# Reading a minibinder's interface with a YqcC family protein

A tryptophan sits on a helix of the target, a YqcC family protein from Pseudomonadaceae, at a site that mixes greasy helical surfaces with loops and a few charged side chains. The starting design, an 80-residue minibinder, met this site mainly through its second and third helices.

Target sequence: MAQALIDLERELRALQMWTVEPPDARRLASGEPFCVDTLDFEEWLQWVFVPRMSDLIAQRGLLPGAAQLAPMGEQAFVHLGRRQQPLLLLLARIDQLSRQLT

Starting binder: SELEDLFRRLRLSERLQRQIIIFVNKVKTLASFGERGSRSEYEAAMRRVIERVEGGALPEDVVRDAISVVVDVAIERLAQ

Modelled complex:
Amino acid sequence: MAQALIDLERELRALQMWTVEPPDARRLASGEPFCVDTLDFEEWLQWVFVPRMSDLIAQRGLLPGAAQLAPMGEQAFVHLGRRQQPLLLLLARIDQLSRQLT
Amino acid sequence: SELEDLFRRLRLSERLQRQIIIFVNKVKTLASFGERGSRSEYEAAMRRVIERVEGGALPEDVVRDAISVVVDVAIERLAQ
């Protein structure tokens, strides 16, 4: 899982979807529950999913359940055309690895 | 699927359809990590998504119908 998260950051950076500054504090604070309503999917990946998954790995806890990132990527990244394919494969791999960690 | 039937029945925009699918899967992913909200919190969150995308253009009965179905789908397996 740790390598897959590194690869995810690398791919998002290559697509110019990784930002240095966090989303506006109002958007982050309005996440009830957990920013499901206020962040675009790539923002949610960077600022919610990756930190949360990294924390779960660091705590040496098993995951309580699996991720479902690939379906979200299929909707969020349609505008990338063929460039979305490496990202979608990586999201699907993360989903698979998350099932193995349960 | 129940979402596909909803999208067709209510004639929801493609932009809103994509955001609904993302919403459902964000909820399921976070819930699978033990991070669950209440039904009313998810309903309020889905209403805010609809307002952001549609800007209040949808009739209230359409909004309520969409929220009810979407939140049911999002938390369906959590109740099992």

All structures and binding effects described here were computed, not measured. Each variant was made from the best design so far, called the baseline, and its edits were carried forward only if it outranked that design. Target residues are labelled as such; all others belong to the binder.

## 1. E35V

E35, in the loop after helix 2, touched target F34 and formed a salt bridge with target R52. Edited by E35V, the binder was predicted to bind about as strongly as before. Valine kept only the contact with target F34, suggesting that the salt bridge contributed little.

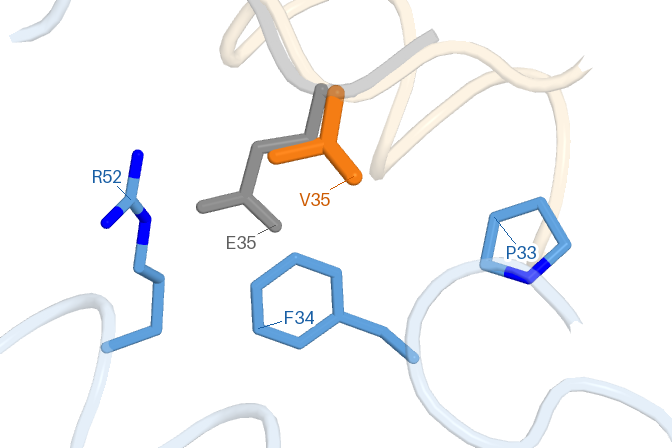
E35V beside target P33, F34 and R52, with the old side chain gray, the new one orange and target residues blue. These views use one predicted model apiece and draw its polar contacts as dashes; the text follows the consensus of the predictions, so the two can differ.

## 2. I21Y

I21, on helix 2, rested against target Q75. Taken alone, the I21Y variant was expected to bind less tightly than the baseline. Tyrosine touched the same residue, so the contacts did not explain the decline.

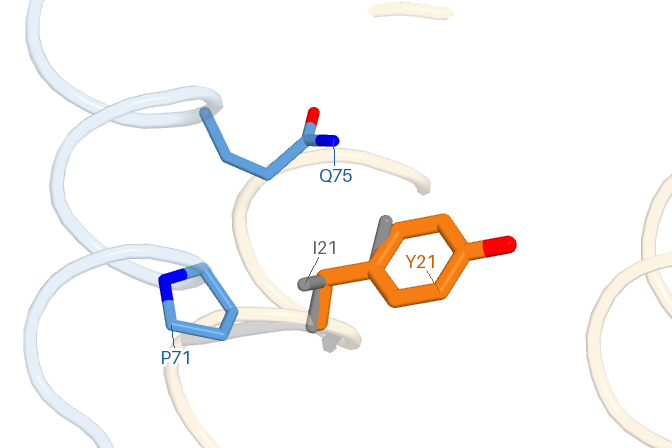
I21Y with target P71 and Q75.

## 3. N25S

N25, on helix 2, nestled among target Q68, P71 and M72. Once N25S was made, the predicted grip was far looser than the baseline's. The binder could no longer be placed reliably, perhaps because serine was too short to fill asparagine's place.

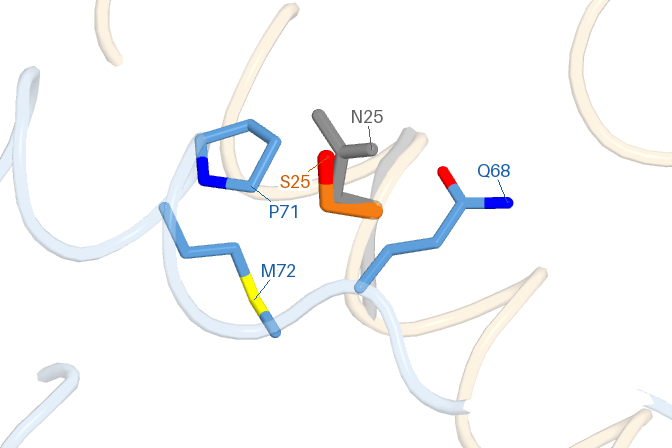
N25S with target Q68, P71 and M72.

## 4. R18Y

R18, early in helix 2, also lay against target Q75. The computed change in binding for R18Y was a decrease. Tyrosine retained that contact, leaving the cause unclear, although arginine's charge or flexibility may have mattered.

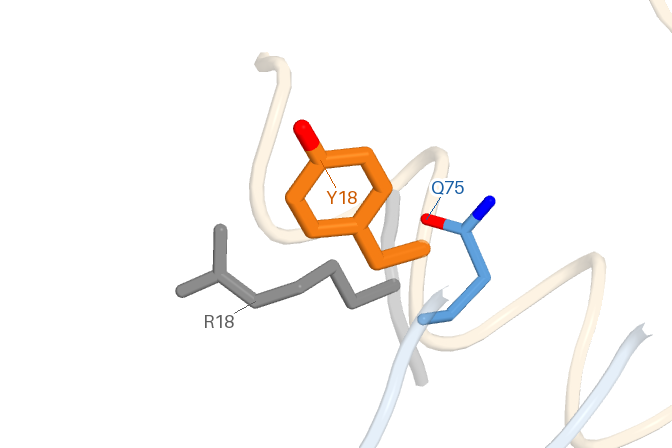
R18Y beside target Q75.

## 5. N25D+F33I

N25 met target Q68, P71 and M72, while F33, late in helix 2, reached a hydrophobic patch of target F49, M53, L56 and L63. After N25D+F33I, modelled binding moved sharply downward. No dependable complex emerged. Aspartate resembles asparagine in shape but adds a charge and loses a hydrogen-bond donor, though either edit could have been responsible.

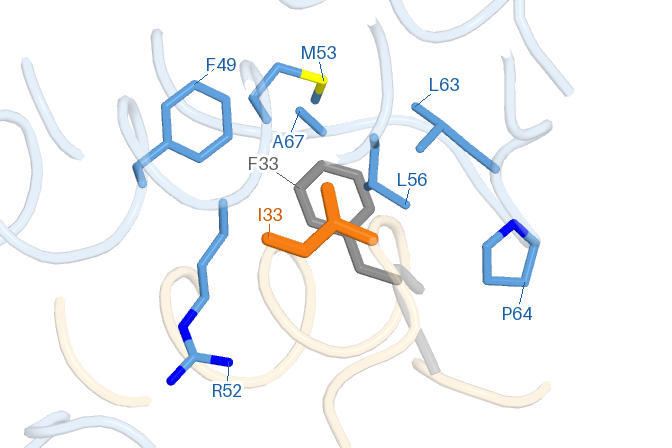
F33I with target F49, R52, M53, L56 and L63.

## 6. T29F+F33I

T29, on helix 2, touched target W44, F49 and A67 and hydrogen-bonded to the backbone of target Q68; F33 covered the hydrophobic patch. The T29F+F33I change hurt predicted binding. F29 reached target W44, F49 and M53 without the hydrogen bond, while I33 touched only target R52. The added ring probably could not make up for these losses.

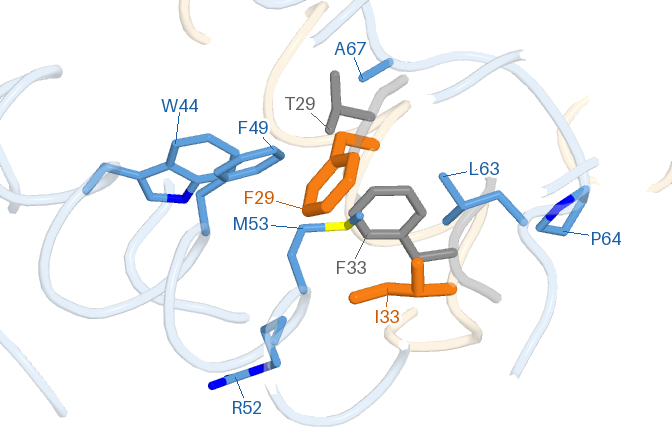
T29F+F33I with target W44, F49, R52 and M53.

## 7. N25V+E35A

This pair replaced N25, beside target Q68, P71 and M72, and E35, beside target F34 and R52. With both edits, the binder was predicted to bind far less strongly. Its position became uncertain. Since E35V had been tolerated and N25S had not, losing asparagine was the likelier cause.

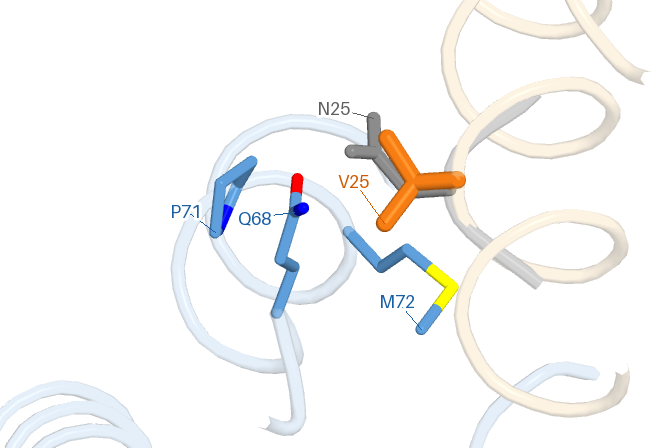
N25V among target Q68, P71 and M72.

## 8. I21S+R36I

I21 leaned on target Q75, and loop residue R36 only grazed target F34. The I21S+R36I variant was expected to bind less tightly than the baseline. Serine scarcely reached target Q75, I36 found no lasting partner, and T29 lost its hydrogen bond. Reduced packing at position 21 may have unsettled the helix, but the edits were not tested separately.

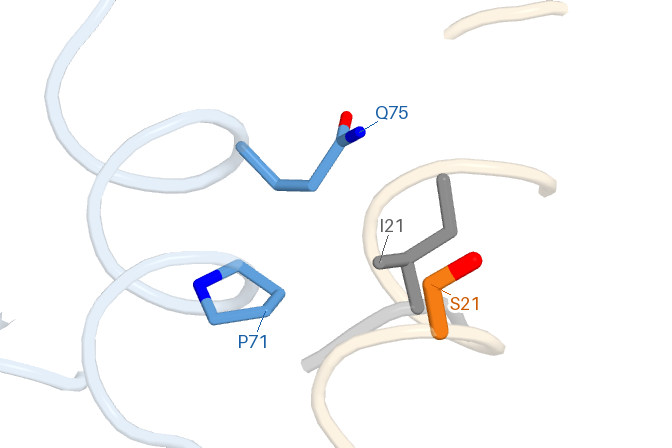
I21S near target P71 and Q75.

## 9. K28L+F33M

K28, on helix 2, merely brushed target Q68, while F33 lay on target F49, M53, L56 and L63. Once K28L+F33M was made, the predicted grip tightened, and this variant became the baseline. Leucine settled against target Q68, methionine contacted target F49, R52, M53 and L56, and R48 gained packing against target D37. Leucine may have added useful surface while flexible methionine kept the patch covered, but neither could be credited alone.

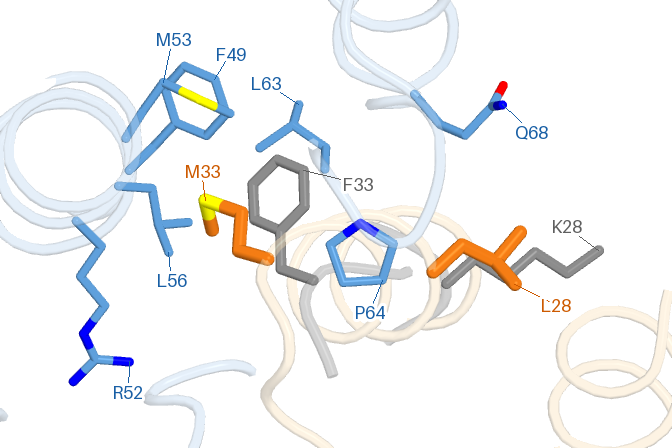
K28L+F33M with target F49, R52, M53, L56 and Q68.

## 10. E35V

In the new baseline, E35 still touched target F34 and paired with target R52. The computed change in binding for E35V was negligible, so glutamate stayed. Valine lay against both residues, again suggesting that the charge pair was dispensable.

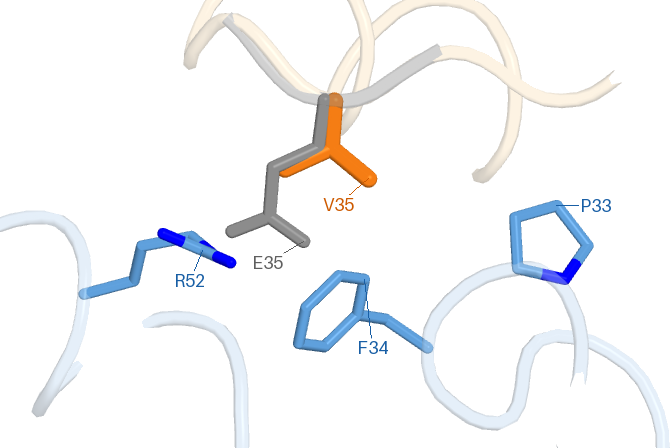
E35V near target P33, F34 and R52.

## 11. S32L+V49Y

S32, on helix 2, adjoined target G65 and A66, and V49, on helix 3, met target D37. After S32L+V49Y, modelled binding moved downward. Leucine additionally reached target P64, and tyrosine target V36. However, T29 lost target A67, and M33 lost target M53 and L56. The extra bulk may have levered helix 2 away from the hydrophobic patch.

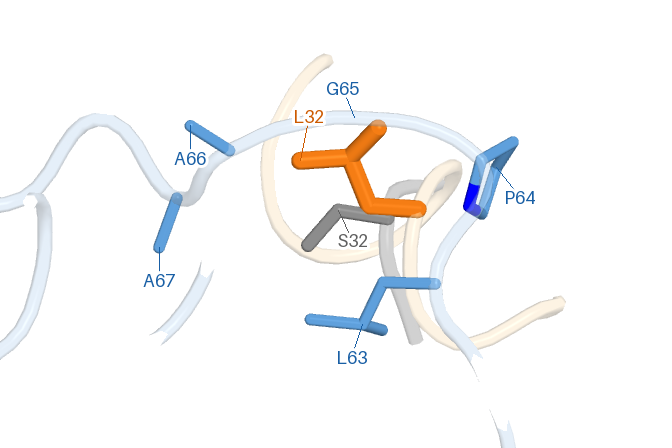
S32L alongside target P64, G65, A66 and A67.

## 12. N25I

N25 still sat among target Q68, P71 and M72. The N25I change severely hurt predicted binding. No trustworthy bound arrangement was found, suggesting that a branched, greasy side chain could not stand in for asparagine's compact amide.

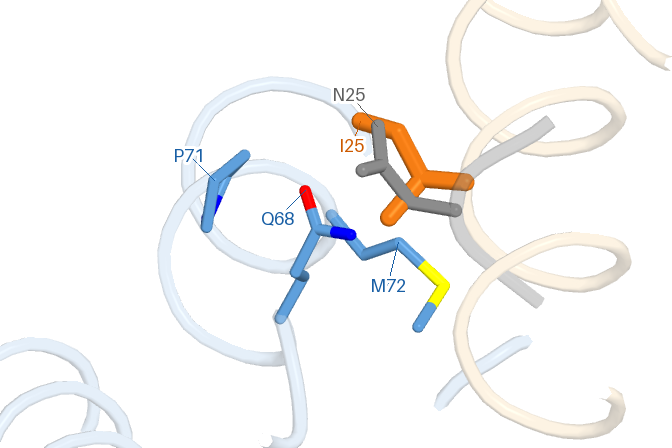
N25I beside target Q68, P71 and M72.

## 13. K26L+E35I

K26, on helix 2, touched target V36, W44 and M72 and hydrogen-bonded to the backbone of target V36 and L39; E35 met target F34 and R52. Edited by K26L+E35I, the binder was predicted to bind less strongly. Both replacements kept their packing partners but gave up their polar bonds, and T29 slipped off target W44. Given the earlier tolerance at position 35, the likelier problem was leucine, which retained bulk without lysine's hydrogen bonds.

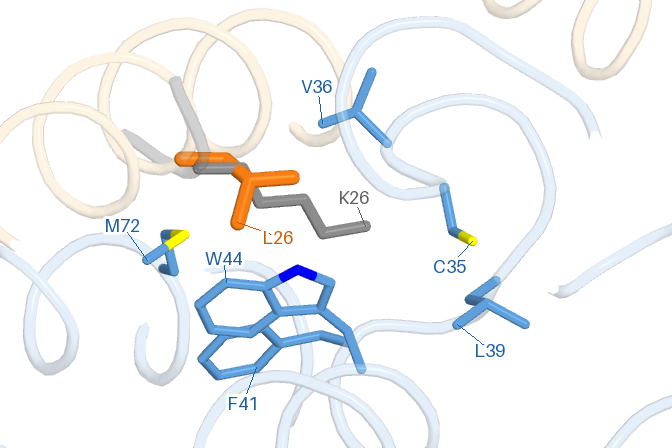
K26L with target V36, L39, W44 and M72.

## 14. K26G

This edit removed the K26 side chain, which had reached target V36, L39, W44 and M72. Taken alone, the K26G variant was expected to bind far more tightly than the baseline, and it took over that role. Glycine made only glancing contact with target V36 and M72, but F23, V27 and L30 all gained contact with target P33. Clearing space, which leucine had not done, probably let the target loop settle against helix 2.

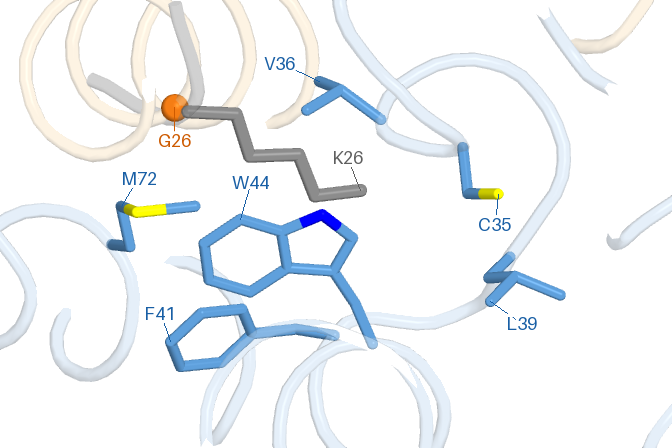
K26G with target V36, L39, W44 and M72.

## 15. I21M

I21 continued to rest on target Q75. Once I21M was made, the predicted grip was looser than the baseline's. Methionine kept the contact, as tyrosine had, so no lost partner explained the result. Isoleucine's compact, branched shape may simply have fitted better.

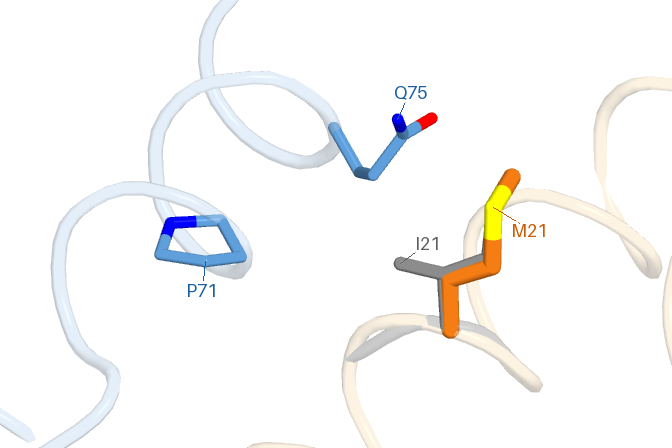
I21M beside target P71 and Q75.

## 16. I21Q+N25Q

Glutamine replaced both I21, against target Q75, and N25, against target Q68, P71 and M72. The computed change in binding was a large decrease. No reliable complex remained to inspect. Q25 may have held its amide too far out, although I21Q could also have contributed.

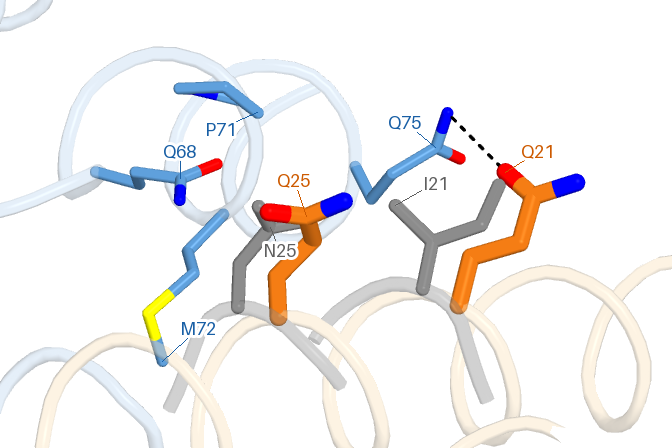
I21Q+N25Q with target Q68, P71, M72 and Q75.

## 17. N25S+E41R

N25 contacted target Q68, P71 and M72, while E41, on helix 3, touched target E32. After N25S+E41R, modelled binding moved steeply downward. Arginine formed a salt bridge with target E32, but serine retained only target M72, and F23 lost target V36. The new charge pair apparently could not offset N25S, which had already been costly alone.

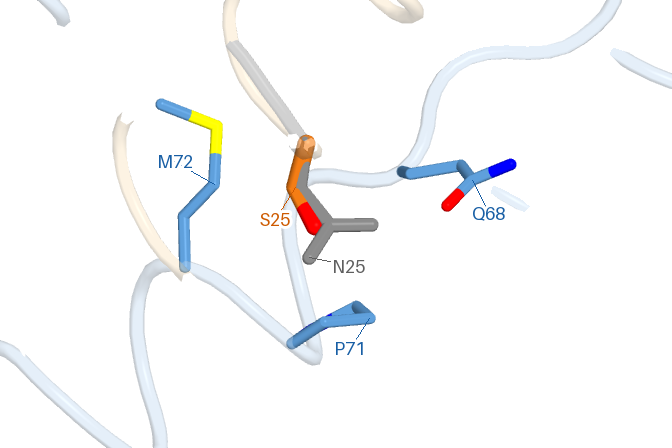
N25S near target Q68, P71 and M72.

## What this target wants from a binder

The best design was variant 14, which carried K26G+K28L+F33M and was predicted to bind far better than the start, with a confidently modelled interface.

Final binder: SELEDLFRRLRLSERLQRQIIIFVNGVLTLASMGERGSRSEYEAAMRRVIERVEGGALPEDVVRDAISVVVDVAIERLAQ

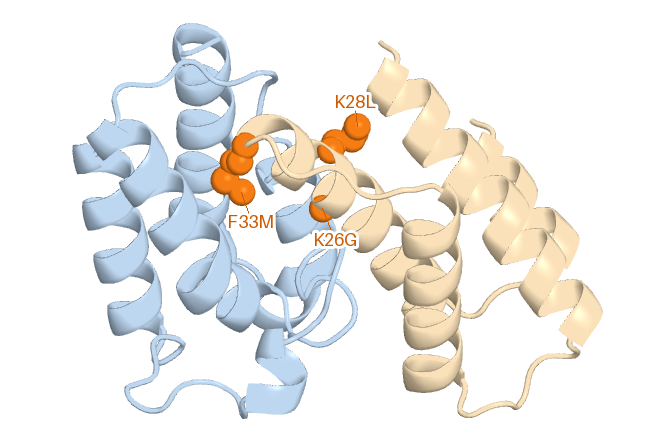
The final complex, with the target pale blue, the binder pale orange and the edited positions of K26G+K28L+F33M as orange spheres.

Helix 2 carried most of the interface. Above all, the predictions favored keeping asparagine at position 25, against target Q68, P71 and M72, and placing glycine at 26, where the free space apparently let neighboring residues reach target P33. They also favored R18 and I21 beside target Q75, and L28 with M33 as a pair, facing target Q68 and the hydrophobic patch respectively.

The best design retained T29, with its hydrogen bond to the target backbone, and L30, both against target W44. I22 met target M72, Q75 and A76, while binder R48 and R52 on helix 3 engaged target D37. None of these was edited alone, so their individual worth remained uncertain. Position 35 accepted glutamate or valine about equally.

The predictions argued against replacing N25, I21 or R18. More tentatively, since these edits came in pairs, they disfavored leucine at 26, isoleucine at 33 and added bulk at 29, 32 or 49.